Biochemist: Which surface does this nanobody cover on its target, an MBL fold metallo-hydrolase from Bacteroidales?

Target: MEISDESSLAINDTLIECFDVCSKNVVQTGFRMTFGCGEKLVCLGDESLTEDNLRKIQGCDTLICGAFCRYEDKDTYKPYEKHHHTVRDVAILAEKAKVKNLVLVHSEDDNLEKRQGLYKTEASKYYSGNVFIPVDGERLAF

Starting nanobody: QVQLVESGGGLVQAGGSLRLSCAASGSISDSDHAGWYRQAPGKQRELVAAILSSGKINYADSVKGRFTLSRDNAKNTVYLQMNSLKPEDTAVYYCNVISLGDYWGQGTQVTVSS

Modelled complex:
Amino acid sequence: MEISDESSLAINDTLIECFDVCSKNVVQTGFRMTFGCGEKLVCLGDESLTEDNLRKIQGCDTLICGAFCRYEDKDTYKPYEKHHHTVRDVAILAEKAKVKNLVLVHSEDDNLEKRQGLYKTEASKYYSGNVFIPVDGERLAF
Amino acid sequence: QVQLVESGGGLVQAGGSLRLSCAASGSISDSDHAGWYRQAPGKQRELVAAILSSGKINYADSVKGRFTLSRDNAKNTVYLQMNSLKPEDTAVYYCNVISLGDYWGQGTQVTVSS
Repeated sequence: MEISDESSLAINDTLIECFDVCSKNVVQTGFRMTFGCGEKLVCLGDESLTEDNLRKIQGCDTLICGAFCRYEDKDTYKPYEKHHHTVRDVAILAEKAKVKNLVLVHSEDDNLEKRQGLYKTEASKYYSGNVFIPVDGERLAF
Repeated sequence: QVQLVESGGGLVQAGGSLRLSCAASGSISDSDHAGWYRQAPGKQRELVAAILSSGKINYADSVKGRFTLSRDNAKNTVYLQMNSLKPEDTAVYYCNVISLGDYWGQGTQVTVSS
């Protein structure tokens, strides 16, 4: 099954709505899931606070979003020069949108325990809701 | 789109107080992120205090109990009351407001002498 911008798909009681995320130079695909209970989840890439991003996550209970690095590490990893965003950026977006749960996703083989603590600490400076930094294969309950 | 001007810095003896003000050229919503950062020579810029969209105020551990962040949206102004100042508080203090953009002031120098 191919999913494109503005596509929607229903699987059982769950509605999946796909959309393009046009941050900087490329178009990426995000999605919104609406469960049978009415709870909503949105998945984005590493994003920042914009009017368009607020519209995409409006009313969602859980945001899944990537972060390139911590804001505290920006001088080392140079995320903004690479059109990426930091944990600070994503946390501020989630806070403004009043999201209940923020799931920060990252693919990194080394220092997973330290990364989880460091990311959670930075996110908590800017976001008052629940922060999750899952490992591969982890199951989360909201 | 938003310009920020800090004021209230200066030279003060240890144990003294200063009140920093940050005036914004545009409206500041009570849902806008606002805060203060500081940068000492040779160090990275660090968060001092922030008021979140929820209204929660977070402080760096090093300033808790001594500094108070407040906001007056009618005056488009963010304040940092700094009490019991220490020489290690010496830094350039920057105002930051995040609405639909990430805005920074030019900074105001705070120097605490022993």

Structural biologist: A mostly helical patch, including target R88, I92, E95, K96, K125 and Y126, with neighboring loops. Numbering is sequential along each chain, not by an antibody scheme. Every structure and outcome here is a computed prediction, with no lab measurement behind it.

Biochemist: Binder H33, in CDR1, rests against target Y126. How does H33P alter predicted affinity?

Structural biologist: It falls sharply, and no reliable pose emerges. Proline removes the ring that meets the tyrosine and constrains the backbone, and either could explain the loss.

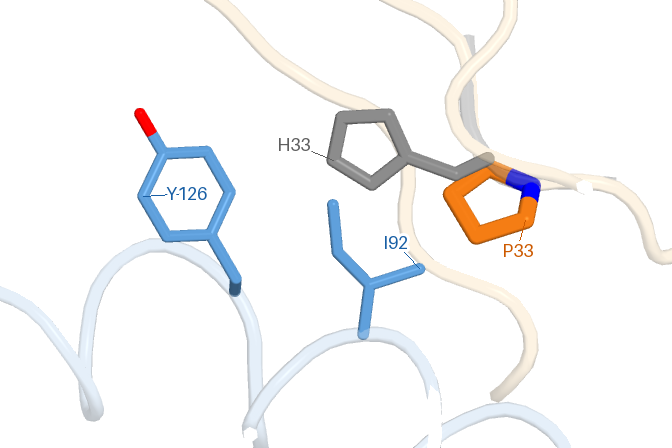
H33P overlaid on the earlier pose near target I92 and Y126, with the old side chain gray, the new one orange and target residues blue. Only one of the repeated predictions is pictured each time, with dashes for its possible hydrogen bonds; the text follows the consensus of the predictions, so the two can differ.

Biochemist: Binder D32 forms a salt bridge with target K96. In CDR2, L52 lies against target E95, Y126 and Y127, while S54 hydrogen-bonds to target E95 and S128. Does D32E+L52K+S54L weaken predicted binding?

Structural biologist: Yes, severely, leaving no trustworthy pose. Burying a lysine or losing the serine's side-chain hydrogen bonds might be costly, but the three changes can't be separated.

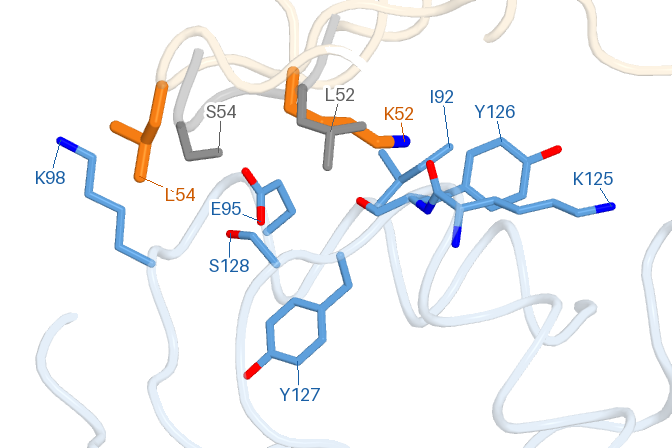
L52K and S54L overlaid on the earlier pose near target E95, Y126, Y127 and S128.

Biochemist: Take L52F alone, at that same contact with target E95, Y126 and Y127. Would you expect it to bind less well than the incumbent, our best design so far?

Structural biologist: Yes, far weaker binding is expected, with no dependable pose. The rigid ring may not fit where leucine does.

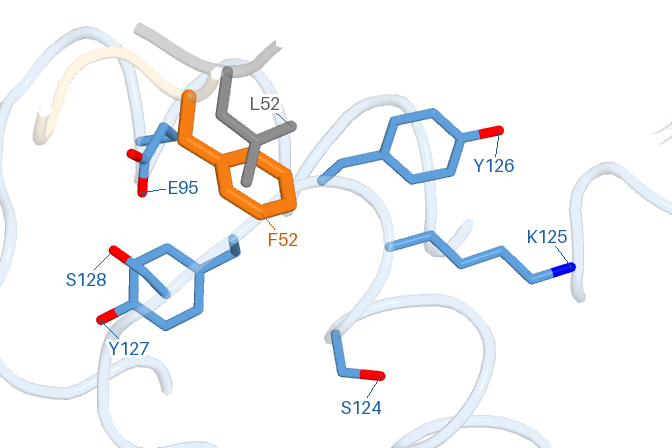
L52F beside target E95, Y126 and Y127.

Biochemist: Binder S53 touches target E95 and hydrogen-bonds to it through the backbone. What does S53W do to predicted affinity?

Structural biologist: It drops steeply, and the binder can't be placed with confidence. Tryptophan is probably too bulky so close to the helix.

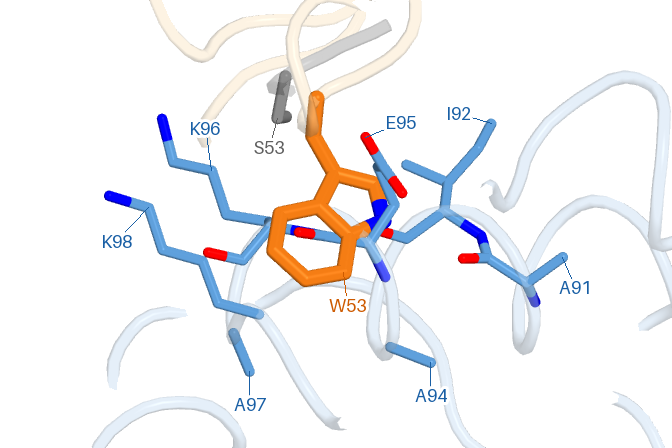
S53W overlaid on the earlier pose near target A94, E95 and K96.

Biochemist: Binder S31 hydrogen-bonds to target K96, S53 sits against target E95, and K56 just grazes target S128. Does S31D+S53A+K56R weaken modelled binding?

Structural biologist: No, it strengthens predicted binding, and this variant becomes the incumbent. D31 forms a salt bridge with target K96, A53 keeps the serine's contacts, and R56 settles against target S128. Binder N58 gains packing on target K125 but loses a hydrogen bond to the target's S124 backbone. The new charge pair is a plausible contributor, though no change is isolated.

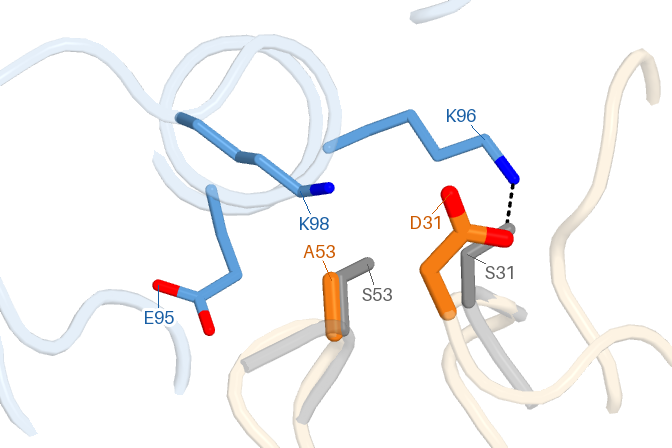
S53A and S31D with target E95, K96 and K98.

Biochemist: L52N puts an amide where leucine meets target E95, Y126 and Y127. Would you expect poorer binding than the incumbent's?

Structural biologist: Yes, much poorer binding is predicted, and no convincing pose appears. Asparagine is near leucine in size but polar. Together with the phenylalanine result, that suggests both shape and hydrophobicity matter here.

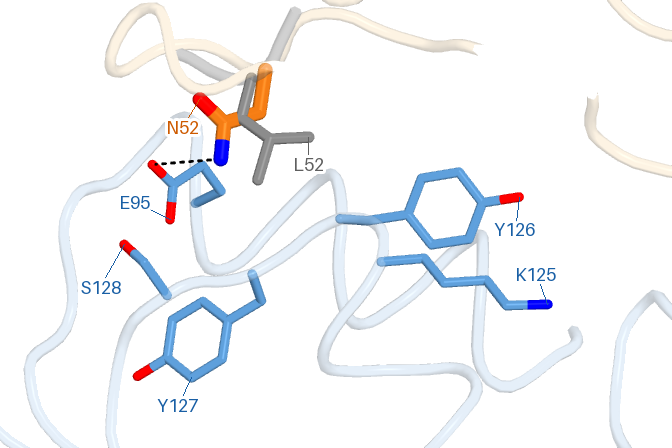
L52N beside target E95, Y126 and Y127.

Biochemist: Binder A53 contacts target E95, partly through a backbone hydrogen bond. Where does A53V take predicted affinity?

Structural biologist: Down. Valine keeps those contacts and reaches target K96, but binder D31 stops packing against that lysine, and binder H33 loses its contact with target I92. As with tryptophan, the extra bulk seems to crowd the interface.

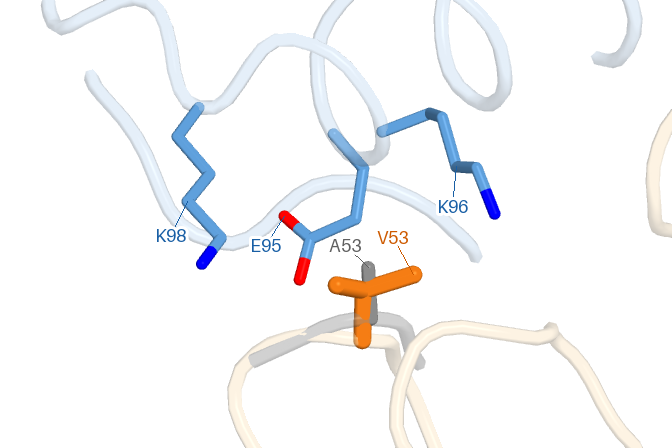
A53V with target E95, K96 and K98.

Biochemist: Binder D31 pairs with target K96, A53 touches target E95, and N96 in CDR3 hydrogen-bonds to target R88. Does D31R+A53N+N96E weaken computed binding?

Structural biologist: Yes, drastically, with no credible pose. Arginine facing a lysine should repel, and asparagine may crowd position 53. The glutamate's own effect can't be read from this combination.

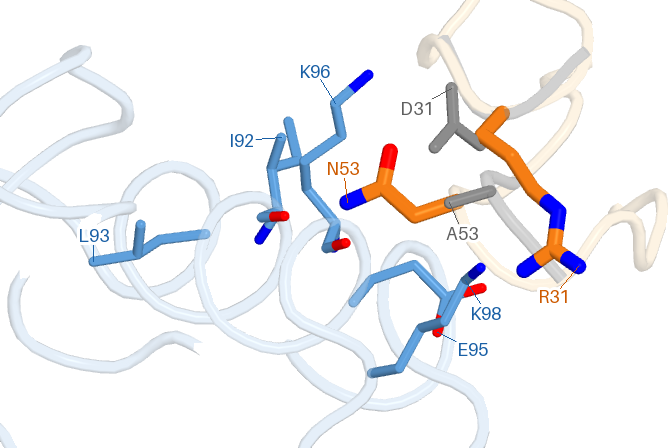
A53N and D31R overlaid on the earlier pose near target E95 and K96.

Biochemist: Binder D102, in CDR3, forms a salt bridge with target R88 but lies near the like-charged target D89. Would you expect D102E to bind less well than the incumbent?

Structural biologist: No, better binding is expected, so it is carried forward. Both the salt bridge and the nearby negative charge remain, so the contacts don't explain the gain. Perhaps the longer side chain reaches the arginine more comfortably.

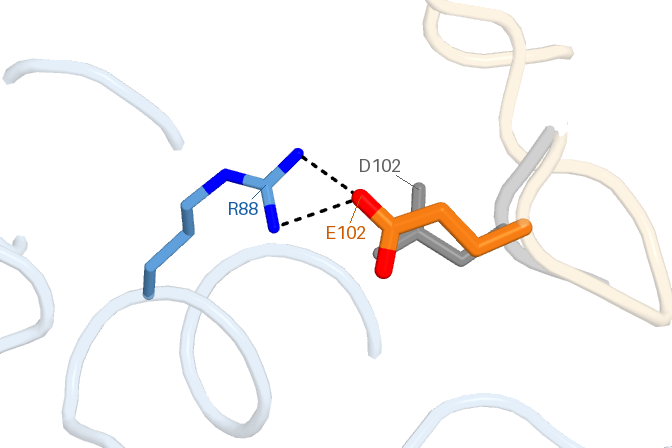
D102E with target R88.

Biochemist: Binder L100 leans on target E51. What happens to predicted affinity with L100I?

Structural biologist: It holds steady, and the incumbent stays. Isoleucine makes the same contact, which apparently tolerates either branching pattern.

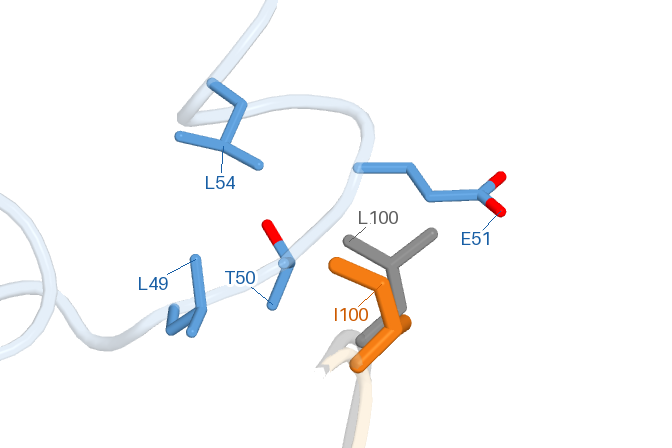
L100I near target L49, T50, E51 and L54.

Biochemist: In the incumbent, R56 rests on target S128 and hydrogen-bonds to the target's S124 backbone. Does R56L weaken modelled binding?

Structural biologist: No, predicted binding looks unaffected, and arginine is retained. Leucine only brushes target S128. Binder N58 takes over the bond to target S124 while giving up its packing on target K125, an exchange that may offset the loss.

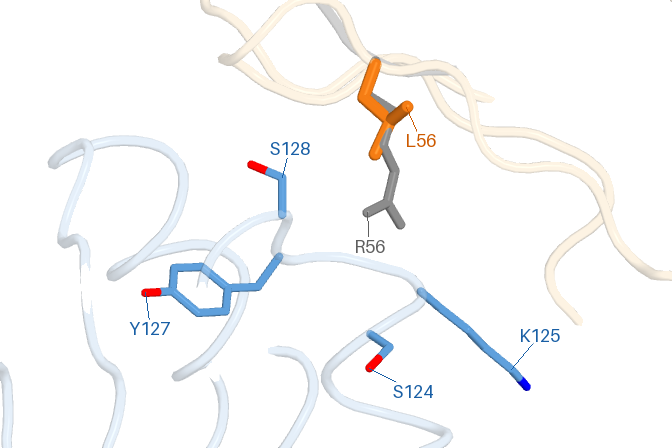
R56L near target S124, K125 and S128.

Biochemist: Binder S54 hydrogen-bonds to target E95 and S128. Would you expect S54R to bind less well than the incumbent?

Structural biologist: No, stronger binding is predicted, making this the new incumbent. Arginine keeps the backbone bond to target E95 and adds a salt bridge to it. It also packs against target E95 and K98 and hydrogen-bonds to the target's V99 backbone. Its reach and charge probably outweigh the lost bonds, from position 54 to target S128 and from binder A53 to target E95.

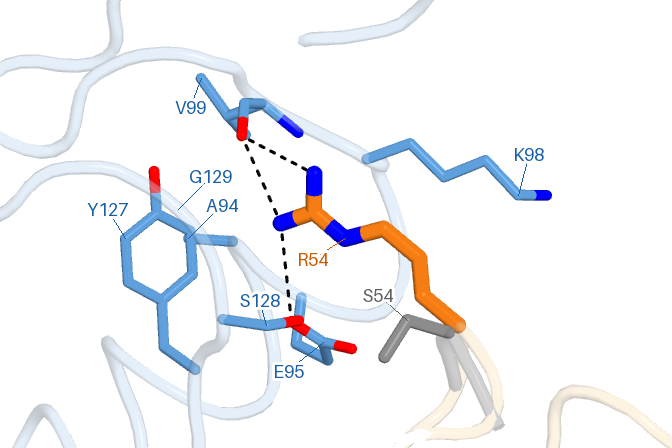
S54R with target E95, K98, V99 and S128.

Biochemist: Binder L52 still nestles against target E95, Y126 and Y127. How does L52F affect predicted affinity in this background?

Structural biologist: It plunges, and the pose shifts. Phenylalanine lies against target K125 and Y126, and binder A53 moves onto target K125, Y126 and Y127. Binder D31 loses its backbone bond to target K96, H33 leaves target I92, and framework Y37 loses its bond to target R88. The ring seems to fit only by displacing the binder.

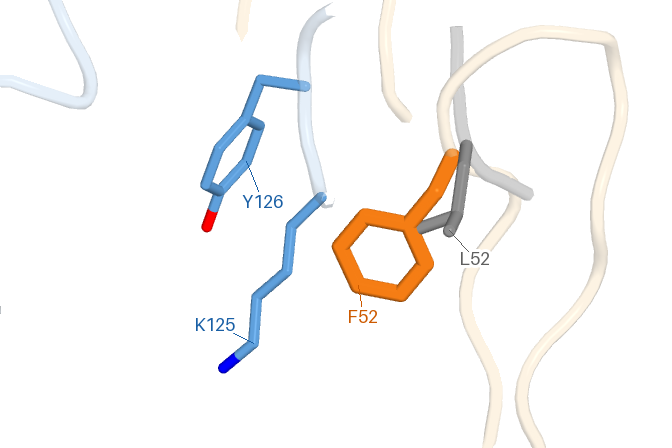
L52F near target K125 and Y126, with the old binder laid onto the new pose.

Biochemist: Binder D31 pairs with target K96, R56 contacts target S124 and S128, and I98 in CDR3 sits against target I92. Does D31S+R56H+I98P weaken predicted binding?

Structural biologist: Yes, it does. S31 hardly reaches target K96, while H56 and P98 still touch target S128 and I92, respectively. Binder N58 picks up the bond to target S124, E102 gains contact with target Y71, and L100 leaves target E51. The missing salt bridge is a reasonable suspect, but proline could also reshape CDR3.

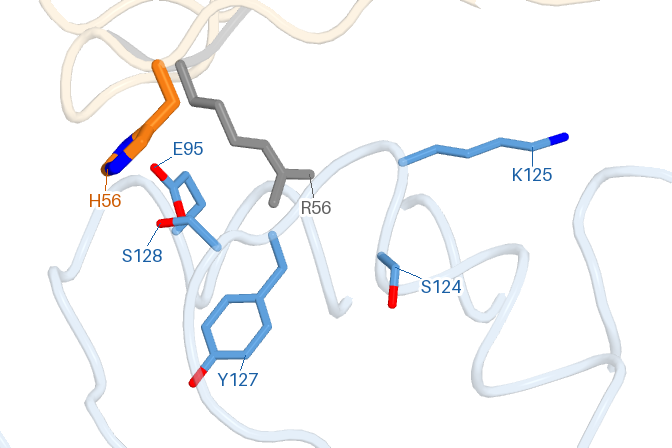
R56H near target S124, K125 and S128.

Biochemist: Binder S99 only skims target L49. Would you expect S99F to bind less well than the incumbent?

Structural biologist: No, comparable binding is expected, so serine stays. Phenylalanine finds no lasting contact with the target, and binder D31 loses its packing on target K96 at no evident cost. Position 99 seems peripheral.

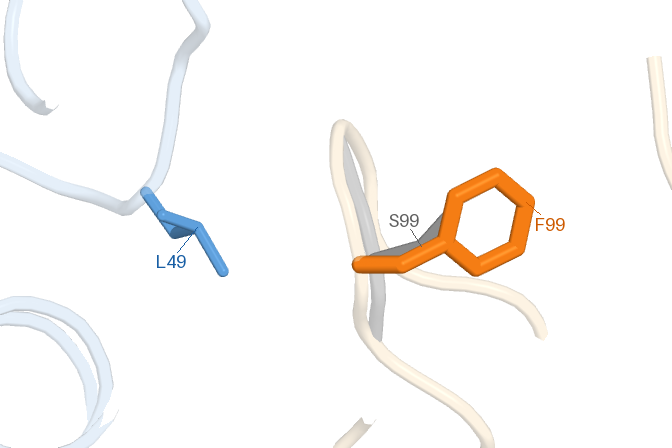
S99F near target L49.

Biochemist: Which design comes out best overall?

Structural biologist: The one carrying S31D+S53A+S54R+K56R+D102E. It is predicted to bind far better than the starting nanobody, with a confidently modelled interface.

Final nanobody: QVQLVESGGGLVQAGGSLRLSCAASGSISDDDHAGWYRQAPGKQRELVAAILARGRINYADSVKGRFTLSRDNAKNTVYLQMNSLKPEDTAVYYCNVISLGEYWGQGTQVTVSS

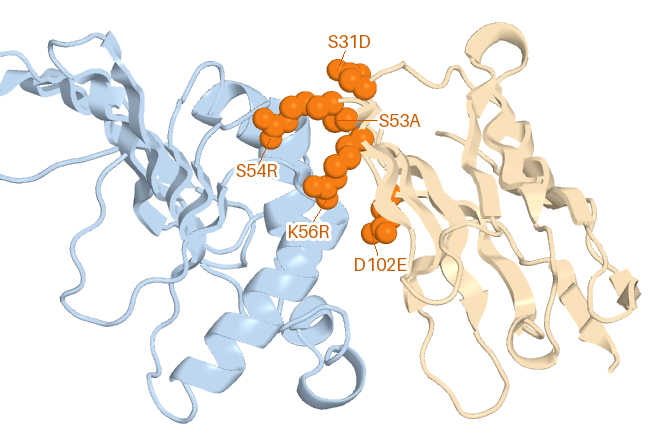
The final complex, with the target pale blue, the binder pale orange and side chains that differ from the start as orange spheres.

Biochemist: So what does this target want from a binder?

Structural biologist: The predictions favor a snug hydrophobic center ringed by complementary charges. At the center, they favor binder leucine 52 against target Y126 and Y127, histidine 33 against target I92 and Y126, and a small residue at 53. Around it, they favor arginine at 54 for target E95, glutamate at 102 for target R88, and acids at 31 and 32 for target K96, though neither of those two is varied alone. Binder Y37, L47, N58, N96 and I98 add supporting contacts, while positions 56, 99 and 100 each tolerate a substitution without gain.

The predictions argue against proline at 33, an aromatic or polar replacement at 52, bulk at 53 and, less certainly, a positive charge facing target K96.